The surface that this nanobody came to cover lies on a cyclase/dehydrase from Actinomycetota, where helix, strand and loop residues meet. All structures and binding outcomes here were computed, and none was tested by experiment.

Target: MIEIERVGRVNAPISDVWTVVSDANRAPDWFSFADRTDVIEGTGVGQRRTQHGRWDGKRSEIDQEIIEFIPDKLIAWKHTAERLNGKPAPVYSSSSVFRIELEPDGDATIVRLRTLQQPADTLRKIAMKLFGTRDITRRMEDSLHRLRSAVDGS

Starting nanobody: QVQLQESGGGLVMTGGSLRLSCAVSGRTDSLAIMAWFRQAPGKEREFVSGMFLAIGVTYSADSVKDRFTISRDKTKNTVYLQMNSLKPEDTAVYYCAAIRGRSFFDPLDPDDFDYWGQGTQVTVSS

Residues are numbered sequentially along each chain, without an antibody numbering scheme. Every mutation was made in the nanobody, and each mutant was compared with the template, the best design up to that point.

The first mutant changed phenylalanine 52 to tryptophan in CDR2 and serine 103 to threonine in CDR3. Neither old residue had known partners, because the starting design could not be placed reliably on the target. Predicted affinity went down. The mutant had no dependable pose either, so contacts could not explain the decline.

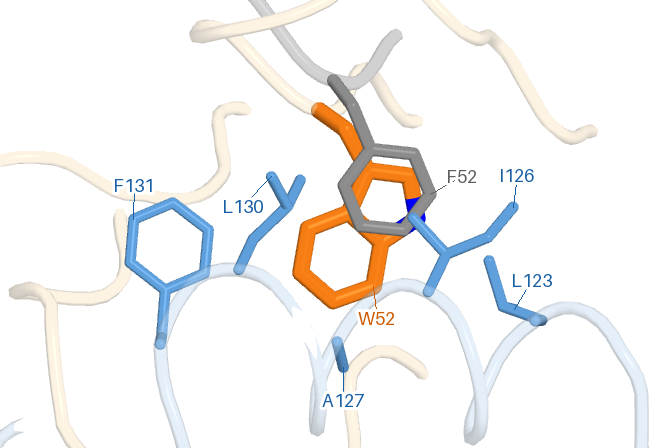
Phenylalanine 52 to tryptophan near target Leu123, Ile126, Ala127, Leu130 and Phe131, with the old side chain gray, the new one orange and target residues blue. In every panel, a dashed line is a polar contact in that particular model; the description keeps to bonds found in a majority of the models.

Next came isoleucine 55 to leucine, at a CDR2 position likewise without assigned contacts. Under this mutation, modelled binding was worse. Leucine only moves a branch of the side chain, and the placement stayed uncertain.

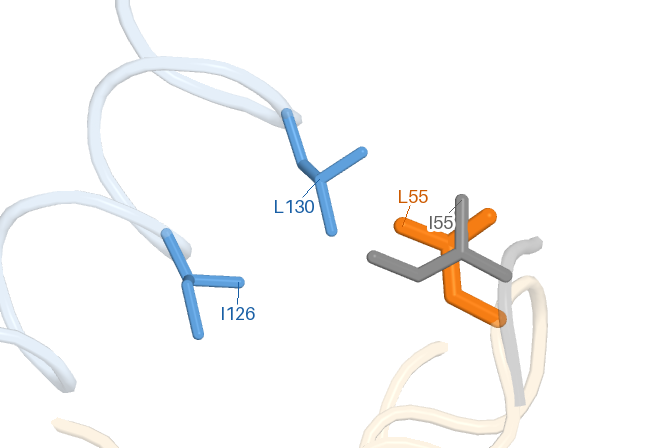
Isoleucine 55 to leucine near target Ile126 and Leu130.

Serine 103 to asparagine was paired with aspartate 106 to isoleucine, replacing polar CDR3 residues whose partners were unknown. This yielded a binder predicted to grip less firmly than the template. Exchanging a charge for a hydrocarbon, alongside the new amide, brought no credible pose.

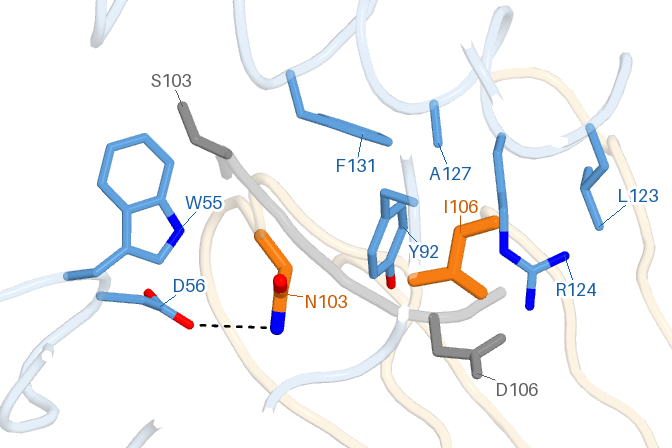
Serine 103 to asparagine and aspartate 106 to isoleucine, with target Trp55, Asp56, Tyr92 and Phe131 among the residues drawn.

Isoleucine 55 to tyrosine and aspartate 106 to glutamine were tried on the same unplaced template. With them, the nanobody was predicted to bind less tightly. Its position remained too doubtful to suggest a reason.

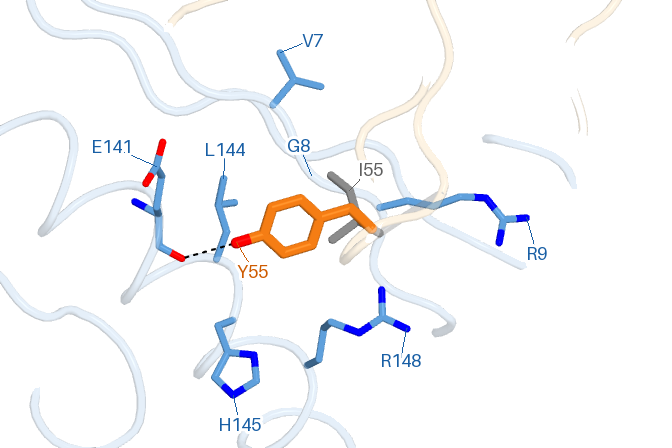
Isoleucine 55 to tyrosine, with the old binder laid onto the new pose near target Arg9, Glu141, His145 and Arg148.

Another mutant combined serine 103 to methionine with proline 107 to phenylalanine, both in CDR3 and without established contacts. Taken together, these were expected to bind more tightly, and the mutant became the template. A definite pose emerged, with Met103 against target Trp55 and Gly132, and Phe107 against target Tyr92, Leu123, Arg124 and Ala127. The larger nonpolar side chains probably anchored the loop on a hydrophobic patch, though this mutant could not divide the credit.

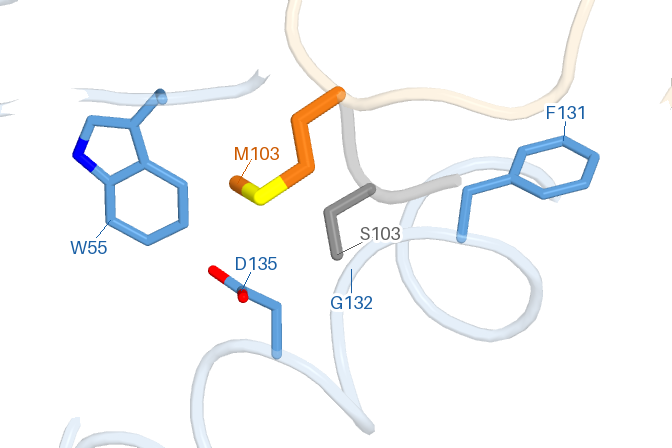
Serine 103 to methionine near target Trp55, Phe131, Gly132 and Asp135.

Valine 57 to isoleucine then accompanied aspartate 106 to asparagine. Val57, in CDR2, had grazed target Ile126, while Asp106 had rested on target Pro90. Predicted affinity was essentially flat, so the template stayed. Ile57 met Ile126 more fully, but Asn106 only brushed Pro90 and Arg124, and the small changes may have offset each other.

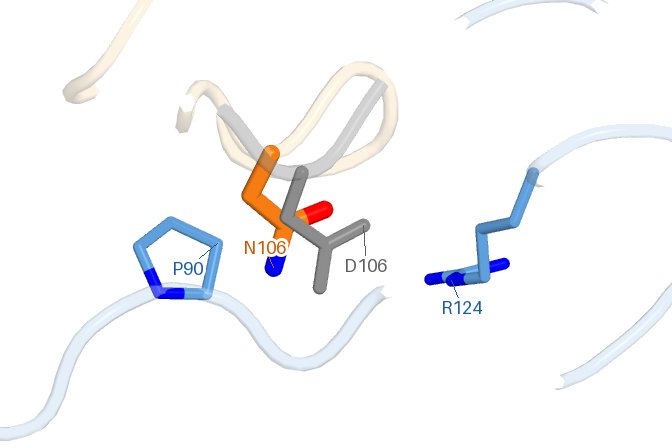
Aspartate 106 to asparagine near target Pro90 and Arg124.

Alanine 32 to glycine removed a CDR1 methyl group that had lain against target Phe131. Under this mutation, computed binding was far better, and it was carried forward. Gly32 itself scarcely reached Phe131, and the nanobody's Phe107 lost target Ala127. However, its Arg100 formed a salt bridge with target Asp56, and Met103 gained target Tyr92 and Met128. The extra room or backbone freedom plausibly let CDR3 settle more favorably.

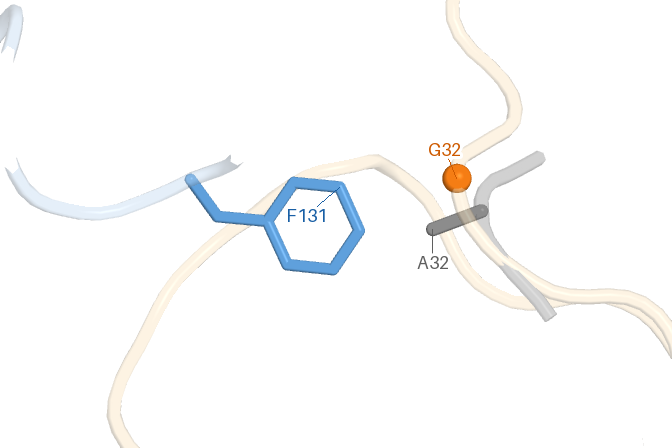
Alanine 32 to glycine beside target Phe131.

Alanine 54 to serine added a hydroxyl at a CDR2 position with no consistent target contact. It yielded a binder expected to grip about as firmly, and was not kept. Ser54 just skimmed target Leu130, whose side chain offers a hydroxyl no hydrogen bond.

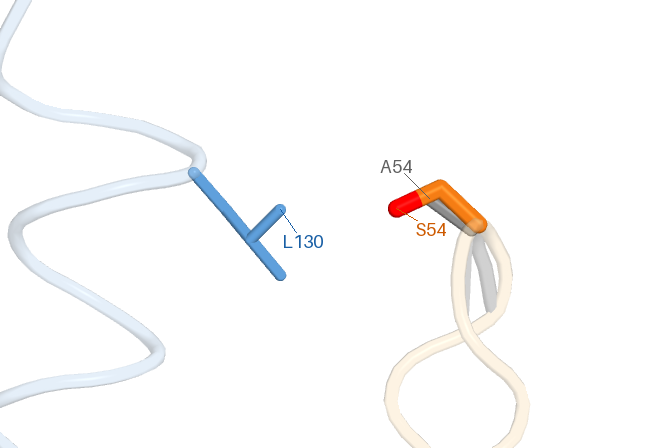
Alanine 54 to serine near target Leu130.

Isoleucine 55 to leucine returned, now with phenylalanine 105 to isoleucine in CDR3. Ile55 had leaned on target Leu130, while Phe105 had touched target Phe131 and hydrogen-bonded through its backbone to target Tyr92. With these mutations, the nanobody appeared to bind less tightly in the model, and both were dropped. The replacements kept those contacts, but Met103 lost target Tyr92 and Met128 as Phe107 gained Tyr92 and Ala127. The loop may have shifted unfavorably, though neither mutation could be blamed alone.

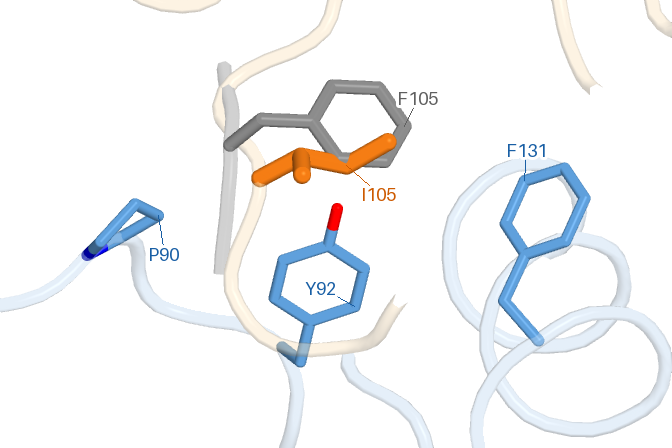
Phenylalanine 105 to isoleucine near target Pro90, Tyr92 and Phe131.

Glycine 101 to valine and leucine 108 to phenylalanine enlarged two CDR3 residues. Gly101 had been just within reach of target Phe131, and Leu108 had lacked a regular partner. This mutant was predicted to bind more tightly and became the template. Val101 pressed against Phe131, and Phe108 lightly met target Leu123. The nanobody's Phe52 also gained Leu123, while Phe107 picked up Tyr92 and Ala127. Fuller hydrophobic packing was the likely benefit of the pair.

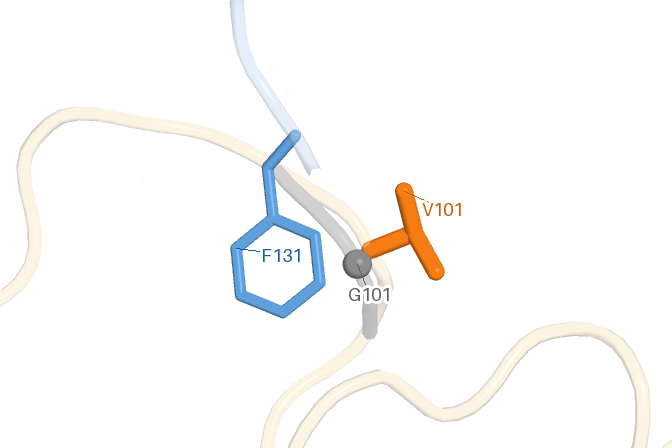
Glycine 101 to valine beside target Phe131.

Tyrosine 59 to arginine was combined with phenylalanine 107 to serine. Tyr59, in CDR2, had covered target Leu123, and Phe107 had sat among target Tyr92, Leu123, Arg124 and Ala127. Predicted affinity fell sharply, and the template stood. The mutant could no longer be placed reliably, presumably because a charge and a small hydroxyl were poor substitutes for rings on this greasy surface.

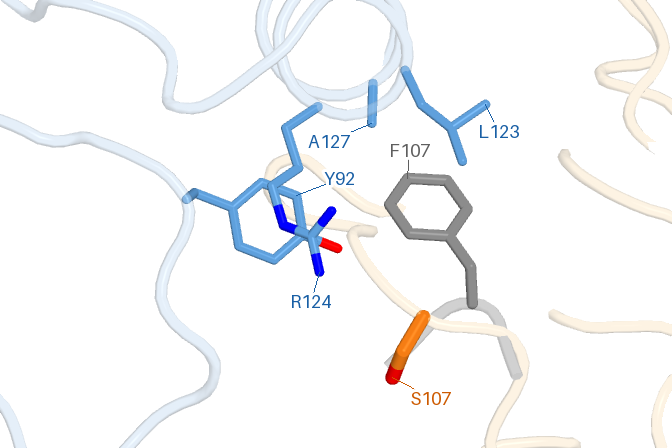
Phenylalanine 107 to serine, laid onto the earlier design's pose near target Tyr92, Leu123, Arg124 and Ala127.

Aspartate 29 to serine removed a CDR1 charge that had no lasting contact with the target. Under this mutation, modelled binding was practically unaffected, and aspartate was retained. Serine found no partner either, consistent with a position outside the interface.

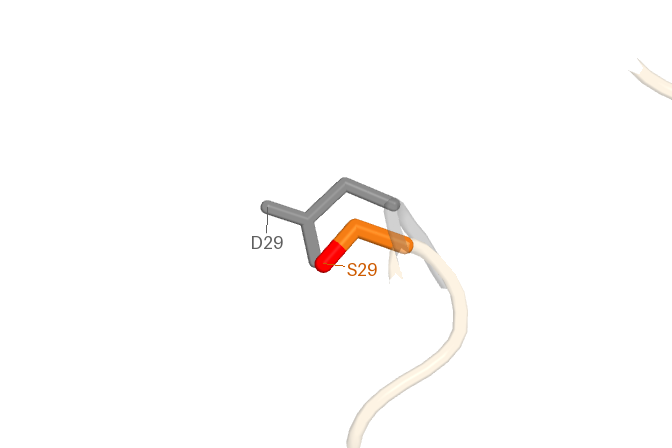
Aspartate 29 to serine, with no target residue close enough to be drawn.

Phenylalanine 104 to isoleucine and phenylalanine 107 to leucine made two CDR3 aromatics aliphatic. Phe104 had rested on target Trp55 and Leu84, and Phe107 on its site between target Tyr92 and the helix. This yielded a binder predicted to grip far less firmly, and it was discarded. Ile104 held no stable contact, and Leu107 kept only Leu123. Met103 traded target Tyr92, Met128 and Phe131 for Trp55 and Ile136, while Asp106 settled onto target Pro90. Hydrophobicity alone seemed insufficient without the reach and flat faces of the rings.

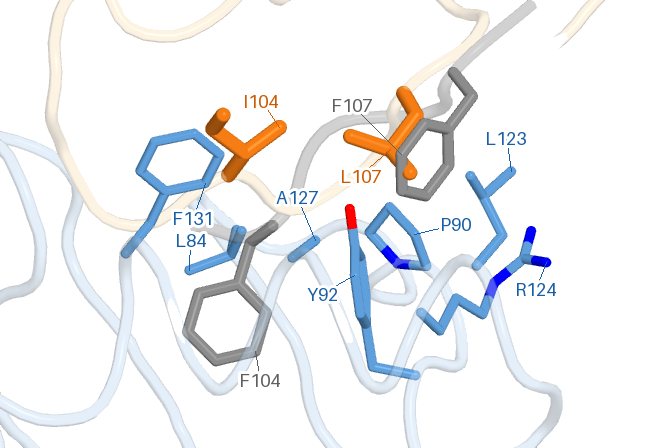
Phenylalanine 104 to isoleucine and phenylalanine 107 to leucine, with target Leu84, Pro90, Tyr92 and Leu123 among the residues drawn.

Aspartate 106 to glutamine reappeared, with phenylalanine 113 to tyrosine, also in CDR3. Asp106 had only brushed target Pro90, and Phe113 had no persistent partner. With these mutations, the nanobody was predicted to bind more tightly, and both were carried forward. Gln106 and Phe104 now lay against Pro90, although Arg102 lost a salt bridge to target Asp56 and Phe107 lost Ala127. The longer, neutral glutamine may have suited the proline ring, but Tyr113, still without a partner, could have helped indirectly.

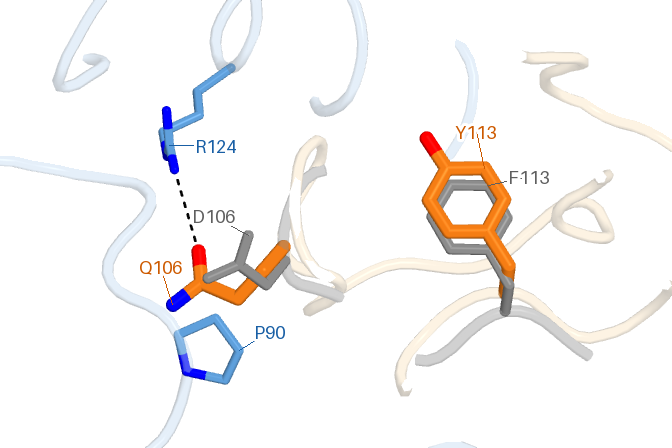
Aspartate 106 to glutamine and phenylalanine 113 to tyrosine, with target Pro90 and Arg124 drawn.

Phenylalanine 107 to proline restored the starting residue in place of a ring touching target Tyr92, Leu123 and Arg124. Taken alone, this mutation was expected to weaken binding greatly, and it was not kept. The reliable pose vanished. Proline is short and constrains the backbone, but serine and leucine had also appeared in much poorer mutants, suggesting that the missing aromatic ring was central.

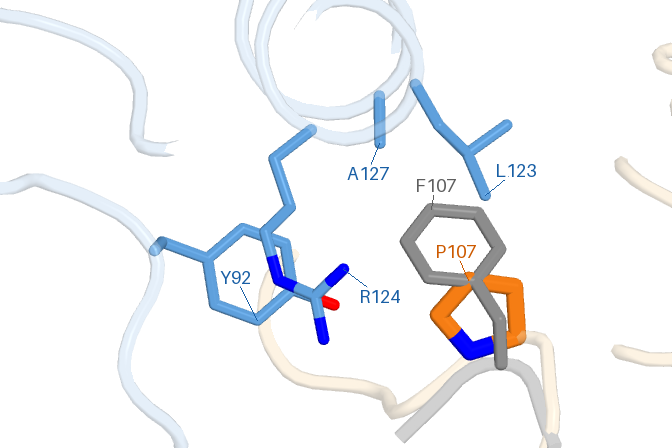
Phenylalanine 107 to proline near target Tyr92, Leu123, Arg124 and Ala127.

The best design was therefore the template that introduced Gln106 and Tyr113, which also carried Gly32, Val101, Met103, Phe107 and Phe108. Its interface was modelled with confidence, and its predicted binding far exceeded that of the starting nanobody.

Final nanobody: QVQLQESGGGLVMTGGSLRLSCAVSGRTDSLGIMAWFRQAPGKEREFVSGMFLAIGVTYSADSVKDRFTISRDKTKNTVYLQMNSLKPEDTAVYYCAAIRVRMFFQFFDPDDYDYWGQGTQVTVSS

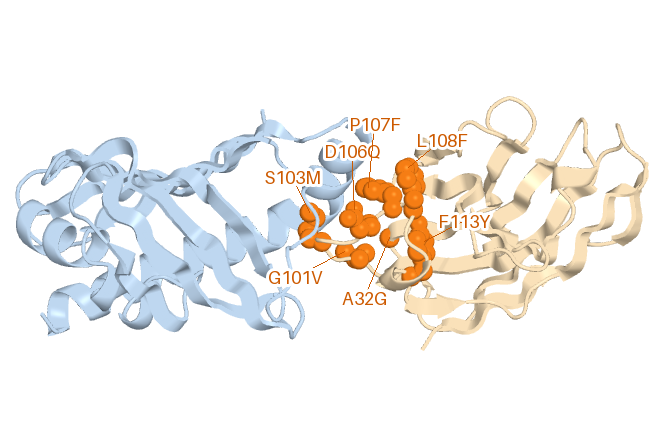
The whole final complex, with the target pale blue, the nanobody pale orange and side chains that differ from the start as orange spheres.

Overall, the predictions favored broad nonpolar coverage of the target helix from Leu123 to Gly132 and of nearby Trp55, Leu84, Pro90 and Tyr92. On the nanobody, that meant an aromatic ring at 107, flexible methionine at 103, and phenylalanines retained at 104 and 105. Ile33 and Val101 added packing around target Phe131, while Phe52, Ile55 and Tyr59 covered the helix from CDR2. Glycine was preferred to alanine at 32, despite making less contact itself.

Polar support came from the nanobody's Arg100 pairing with target Asp56, the backbone hydrogen bond from 105 to target Tyr92, and possibly glutamine at 106. Its Arg102 touched target Trp55 but sat near the like charge of Lys58, a possible liability left untested. The predictions gave little reason to alter positions 29 or 54, and argued against replacing the contacting aromatics with smaller or polar side chains, above all at 107.